The target was a DUF5640 domain-containing protein from unclassified Candidatus Epulonipiscium, possibly a single domain of the full protein.

Target sequence: MHKILLAATIIIISFYLINSHNTPDIVGTWYSEETGEKIIFNENGSVELENVNYIPKYEIITPTKMIYTINNQVFEMNFRIEDNQLYWGISEPEIFSKKKGE

The site consisted of several strands and their connecting loops. It included a hydrophobic surface (target L49, Y68, F75, M77, W88, I90 and F96) and several acidic residues (target E34, E37, E92 and E94). The starting design was a helical, 79-residue minibinder.

Starting sequence: MKLRLSDVSLEEIRELAAEYREERKQGIRGPTKLAGKAWALYNGIEYDEDNWEEYAEAAGDWEAVSAMFQTLEEKLAAQ

Co-folded model of the target and the binder:
């Protein structure tokens, strides 16, 4: 009985670890649907934004949460990707799409 | 003008956040007084308009400013 529960636990932990090594679906270029502003999530953990003096970093910690760091300021951001739209933010996520402006 | 978080209502934070969103929609980029307000209030520092540019530069990017406003809104709503 306990060997089956232990094996299931190991499988669950292994699944999370494997998924943390894959290229995340968030990697790439996104455009805010509301403002047209561009954001790029690079595979190396850097973020590119227009008109900034600092290079932000991100680290995915769960399938729906990341740590976003800029100028030593740390935010726990919610994110999810549905139908090629990225929802990214805290209480009121902003919506991004892969296509610029429409 | 000077502003402390203890003097700001939930409605006022929502108004500031909405004004910031409008700045972004209008194509205003870079440091603004609203970014400075977000940073100062978020960090528990009195916002002094004479220092706005320093606060706005410390805030970083528009997503960080947006996150600061959302965090302030959640904090005030929980009171």
């Amino acid at each position: 009985m306990h060997k089956i529960l232990l094996a299931a636990t190991i499988i669950i932990i292994s699944f999370y670890l494997i998924n943390s090594h894959n290229t995340p679906d968030i990697v790439g270029t996104w455009y805010s649907e509301e403002t047209g502003e561009k954001i790029i999530f690079n595979e190396n953990g850097s973020v590119e934004l227009e008109n900034v003096n600092y290079i932000p970093k991100y680290e995915i910690i769960t399938p729906t949460k990341m740590i976003y760091t800029i100028n030593n300021q740390v935010f726990e951001m919610n994110f999810r990707i549905e139908d090629n739209q990225l929802y990214w933010g805290i209480s009121e996520p902003e919506i991004f799409s892969k296509k610029k402006g429409e | 003008m000077k502003l402390r978080l203890s003097d700001v209502s939930l409605e006022e934070i929502r108004e500031l956040a909405a004004e910031y969103r409008e700045e972004r929609k209008q194509g205003i980029r870079g440091p603004t007084k609203l970014a400075g307000k977000a940073w100062a209030l978020y960090n528990g520092i009195e916002y002094d308009e004479d220092n706005w540019e320093e606060y706005a530069e410390a805030a970083g990017d528009w997503e960080a400013v947006s996150a600061m406003f959302q965090t302030l809104e959640e904090k005030l709503a929980a009171q």

Helix 1 of the binder faced target E34 and E37, helix 3 hydrogen-bonded to target N71 and Q73, and helix 4 lay along the hydrophobic surface. All structures and binding changes came from a computational model that evaluated predicted interfaces, and none was measured.

## Design 1: K25N and M68W

The K25N and M68W mutations were predicted to severely compromise affinity for the target. Binder K25 had formed a salt bridge with target E34, and binder M68 had packed against target F75. The variant could not be placed reliably, so the effects of removing the charge and adding bulk remained unresolved.

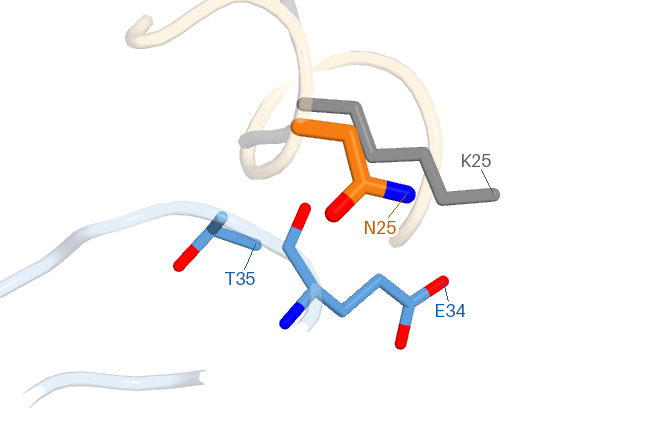
K25N near target E34 and T35, with the variant laid onto the earlier design's pose (old side chain gray, new one orange, target residues blue). These views use one predicted model apiece and draw its polar contacts as dashes; the discussion ignores those that don't recur across predictions.

## Design 2: E63R and T71I

E63R and T71I left the binder a stronger one in the prediction. In helix 4, E63 had sat near the like charge of target E94. Arginine formed a salt bridge there and hydrogen-bonded to the target W88 backbone. Binder T71 had only grazed target I90, whereas the more hydrophobic isoleucine packed against target F75 and I90. Either change could have helped, and both were carried forward.

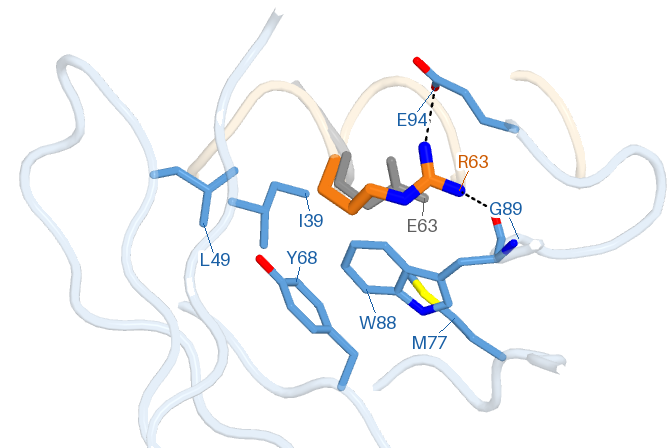
E63R with target Y68, M77, W88 and E94.

## Design 3: W62S and Q70E

W62S and Q70E, when placed in the best design so far, shifted predicted binding very unfavorably. Binder W62 had packed against target E37, L49 and F96, while the small serine scarcely reached E37. Binder Q70 had hydrogen-bonded to the backbone of target I90, S91 and E92, and glutamate bonded only to S91. This design alone could not separate the two losses.

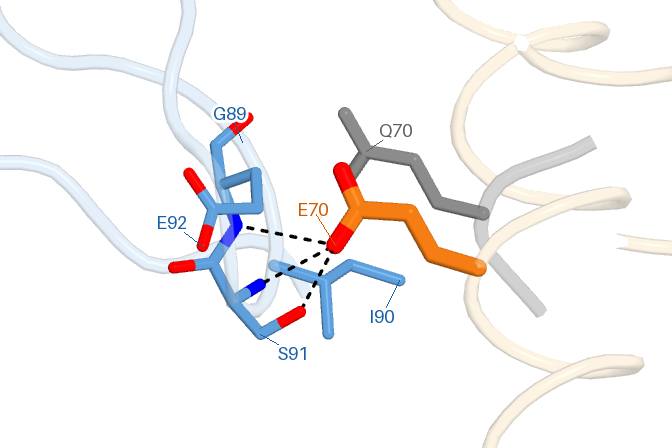
Q70E with target G89, I90, S91 and E92.

## Design 4: A59N and Q70S

Against the target, the A59N/Q70S variant was predicted to perform far worse than the best design so far. No dependable complex emerged. The backbone of binder A59 had bonded to target Q73, and binder Q70 to the target's I90–E92 loop. Serine may have been too short for that loop, or asparagine may have disturbed helix 3.

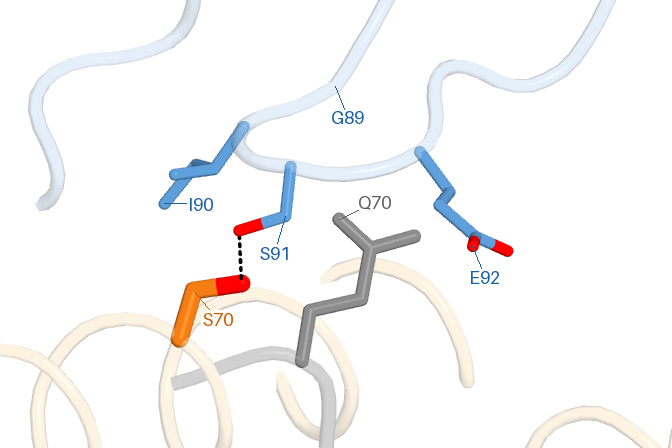
Q70S with target I90, S91 and E92.

## Design 5: K25A and A67L

Once K25A and A67L were introduced, modelled binding became much weaker. Alanine could not retain the salt bridge from binder K25 to target E34. Binder A67 had packed against target F75 and I90, possibly leaving too little room for leucine. The variant's position was too uncertain to test either explanation.

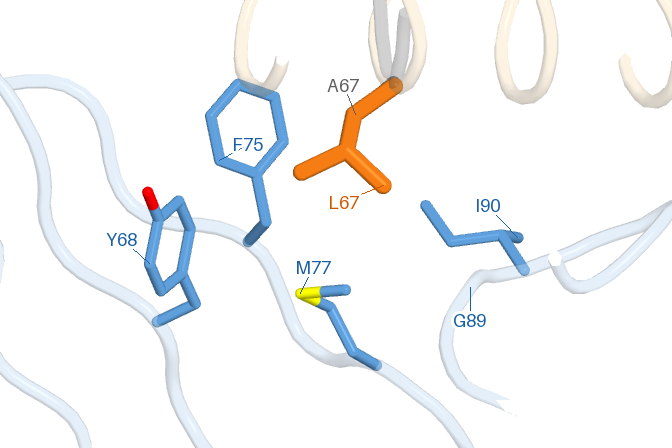
A67L with target F75, M77 and I90.

## Design 6: Y42F

Taken alone, Y42F was expected to give about the same affinity as the best design so far. Both rings packed against target F75 from helix 2, suggesting that the hydroxyl added little. The mutation was not kept.

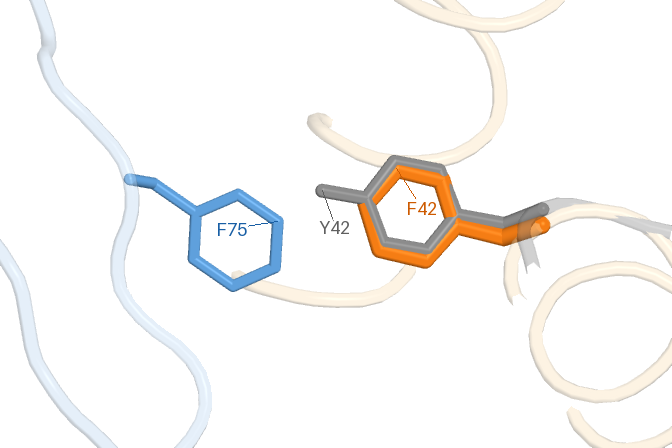
Y42F with target F75.

## Design 7: E57L and R63Q

The E57L and R63Q mutations largely spared predicted affinity and were not retained. In helix 3, leucine replaced a hydrogen bond to target N53 with a backbone bond to target Y54. Binder Q63 lost the bonds to target E94 and the W88 backbone, but still packed against target Y68 and W88 and added M77. A neutral polar residue thus seemed tolerable, unless E57L had compensated.

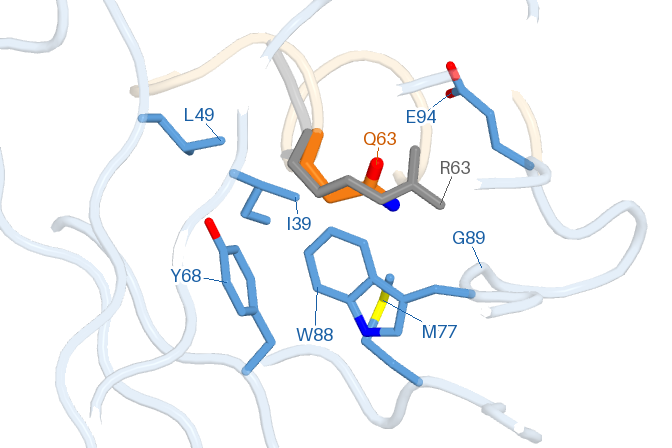
R63Q with target Y68, M77, W88 and E94.

## Design 8: R24K and R63I

R24K and R63I left the binder with weaker predicted binding. Binder R24 had formed salt bridges with target E37 and E94, but the shorter lysine only brushed target T35. Binder I63 packed against target I39 and W88 without arginine's polar bonds. Together, the mutations removed both salt bridges to target E94, a plausible cause of the decline.

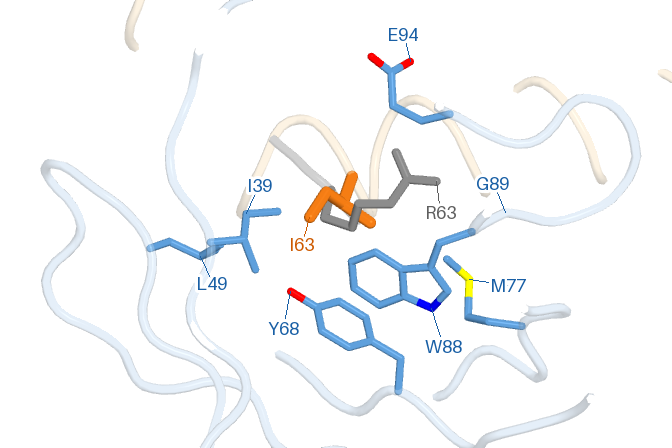
R63I with target I39, W88 and E94.

## Design 9: D61L

D61L, when placed in the best design so far, caused a large unfavorable shift in modelled binding. Binder D61, in the loop before helix 4, had hydrogen-bonded to target Y68 and packed against target L49, V52 and I70. The variant had no well-defined binding position. Despite the hydrophobic surroundings, aspartate's hydrogen bond or its shaping of the loop probably mattered.

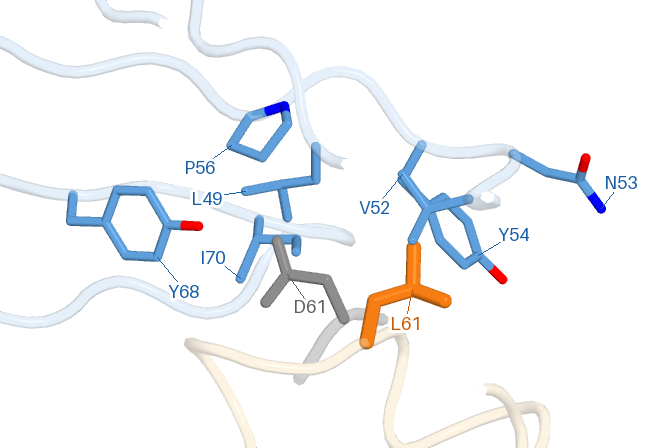
D61L with target L49, V52, Y68 and I70.

## Design 10: Q70E

Against the target, the Q70E variant was predicted to outperform the best design so far, and it was carried forward. Glutamate kept the hydrogen bonds to the backbone of target I90, S91 and E92, while binder R63 gained packing on target M77 and lost its bond to target W88. These contacts did not clearly explain the gain, although a carboxylate is a strong acceptor for backbone NH groups. Since design 3 differed from this one only by W62S, its decline was attributable to that mutation.

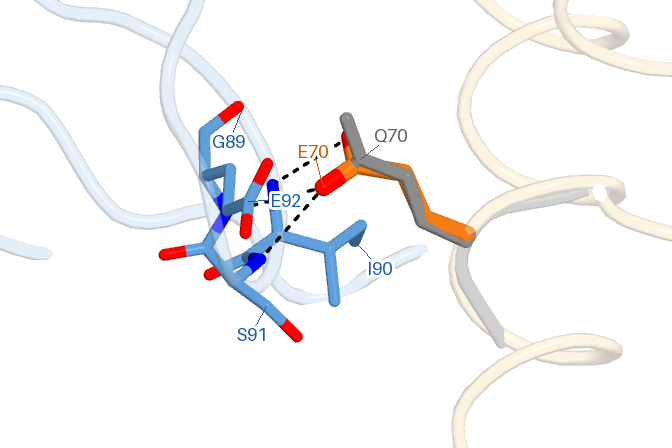
Q70E beside target I90, S91 and E92.

## Design 11: K25L

Once K25L was introduced, predicted binding became neither tighter nor weaker, and lysine was retained. Leucine kept the packing on target E34 and T35 without the salt bridge. Loss of this charge was therefore unlikely to explain designs 1 and 5 by itself.

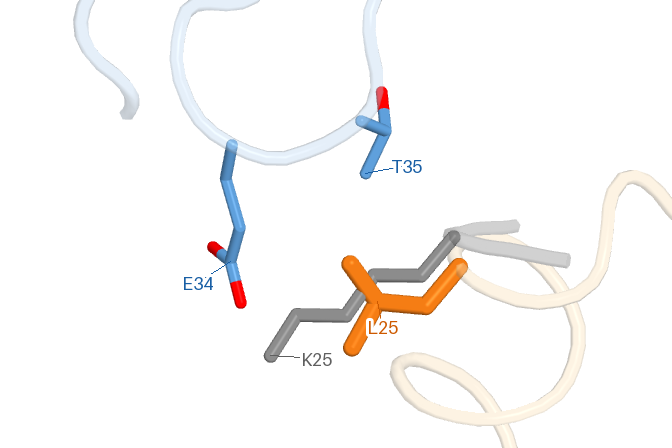
K25L with target E34 and T35.

## Design 12: M68S

Taken alone, M68S was expected to give looser binding than the best design so far. Methionine had packed against target F75, whereas serine made only glancing contact with target Q73 and F75. The small polar side chain probably covered the ring too poorly.

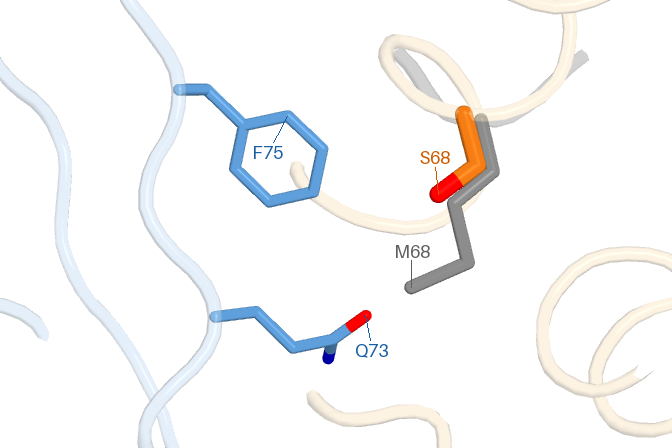
M68S with target Q73 and F75.

## Design 13: R29S

The R29S mutation left predicted affinity essentially intact and was not adopted. This binder loop residue exchanged a salt bridge with target E37 for a hydrogen bond to target N51. The bridge appeared dispensable, perhaps because binder R24 also paired with target E37.

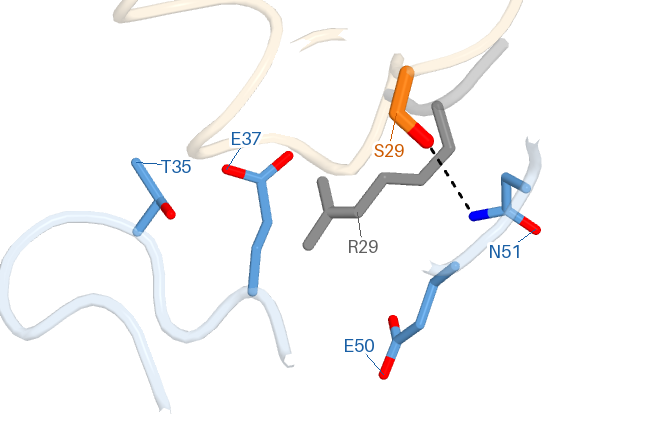
R29S with target E37 and N51.

## Design 14: R63K

R63K left the binder a stronger one by prediction and was carried forward. Lysine kept the salt bridge with target E94 and the packing on target M77 and W88. It lost contact with target Y68 but restored the hydrogen bond to the target W88 backbone. Its slimmer charged tip may have fitted this space better.

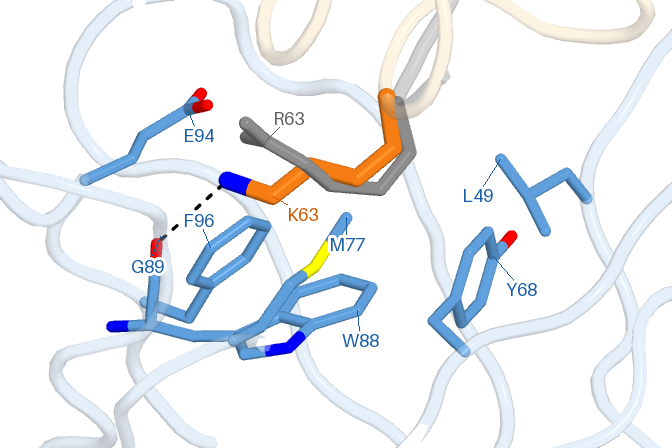
R63K with target Y68, M77, W88 and E94.

## Design 15: A58V and A67Y

A58V and A67Y, when placed in the best design so far, shifted computed binding sharply for the worse. Binder position 58 lost its backbone bonds to target N71 and Q73. Binder Y67 reached target E76 and M77 but left F75, and binder E70 lost its bond to the target S91 backbone. As in design 5, a larger residue at 67 may have caused crowding, although neither design isolated it.

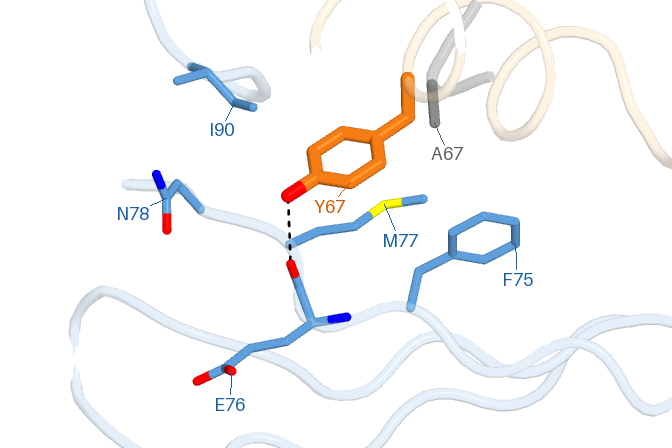
A67Y with target F75, E76, M77 and I90.

## Design 16: K63I

Against the target, the K63I variant was modelled as performing worse than the best design so far. Isoleucine packed against target I39, L49, Y68 and W88 but lost the E94 salt bridge and the W88 backbone bond. In line with design 8, hydrophobic contact apparently could not replace a long side chain with a polar tip.

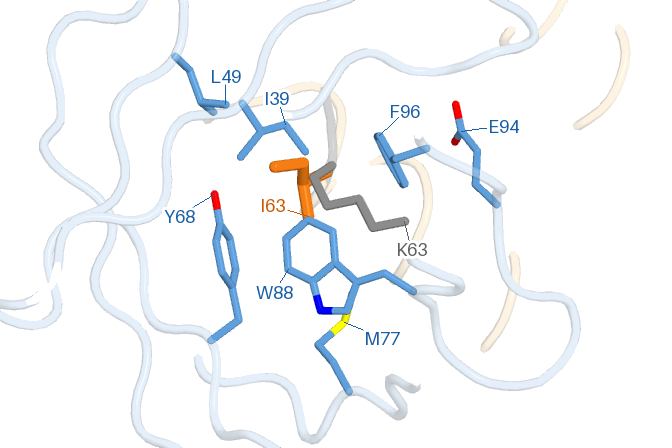
K63I with target I39, L49, Y68, W88 and E94.

## Design 17: R29S and A58Q

Once R29S and A58Q were introduced, predicted affinity stayed about level, and neither was kept. Binder S29 again lacked the salt bridge with target E37. Binder Q58 preserved the backbone bonds to target N71 and Q73 and added a side-chain bond to N71, with no evident net benefit.

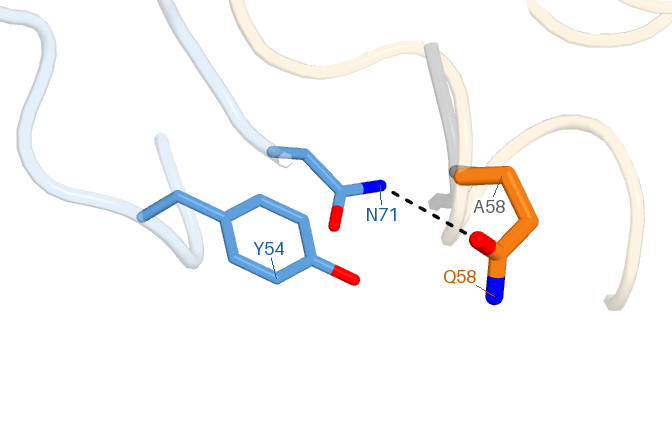
A58Q with target Y54 and N71.

## Design 18: R21I and R24I

Taken together, R21I and R24I were expected to give far weaker binding than the best design so far. The isoleucines still packed against target E34, T35 and E37, but the salt bridges to target E34, E37 and E94 disappeared, including that of binder K25. Helix 1 probably depended on charge pairing, although the share of each arginine was unresolved.

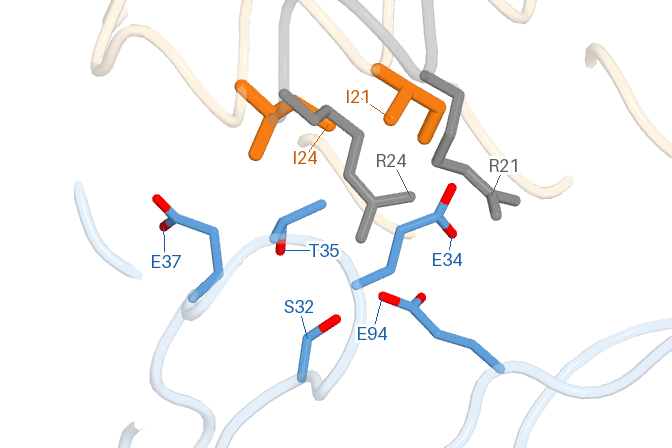
R21I and R24I with target E34, T35, E37 and E94.

## Final design and requirements of the site

Design 14, carrying E63K, Q70E and T71I, was the best overall. Its interface was modelled with confidence, and its predicted binding was far better than that of the starting design.

Final sequence: MKLRLSDVSLEEIRELAAEYREERKQGIRGPTKLAGKAWALYNGIEYDEDNWEEYAEAAGDWKAVSAMFEILEEKLAAQ

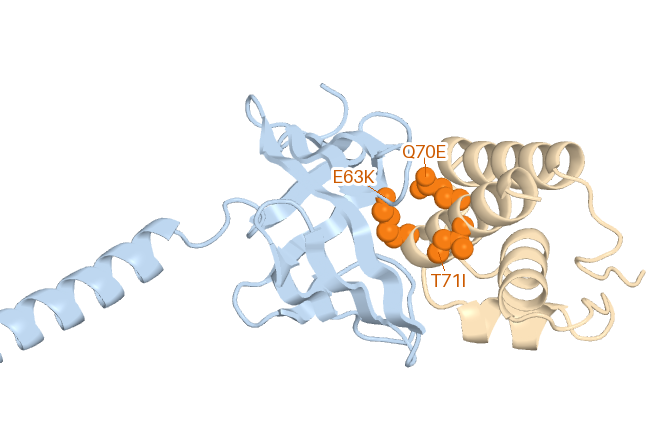
The final complex, with the target in pale blue, the binder in pale orange and side chains that differ from the start as orange spheres.

The predictions favored a hydrophobic center flanked by polar anchors. In the center, they favored tryptophan at binder position 62 against target L49 and F96, and methionine at 68 against target F75. Alanine at 67 and isoleucine at 71 accompanied these in the best design, though neither was tested alone.

Around the center, they favored aspartate at binder position 61 for target Y68, lysine at 63 for target E94 and W88, and glutamate at 70 for the target's I90–E92 backbone. Arginines at binder positions 21 and 24, judged as a pair, suited the target's acidic residues. Binder positions 25, 29 and 42 each tolerated the single mutation tried there.

The predictions argued against serine at binder positions 62 or 68, leucine at 61, isoleucine at 63 and loss of both helix 1 arginines. Less certainly, they also disfavored bulky residues at binder position 67.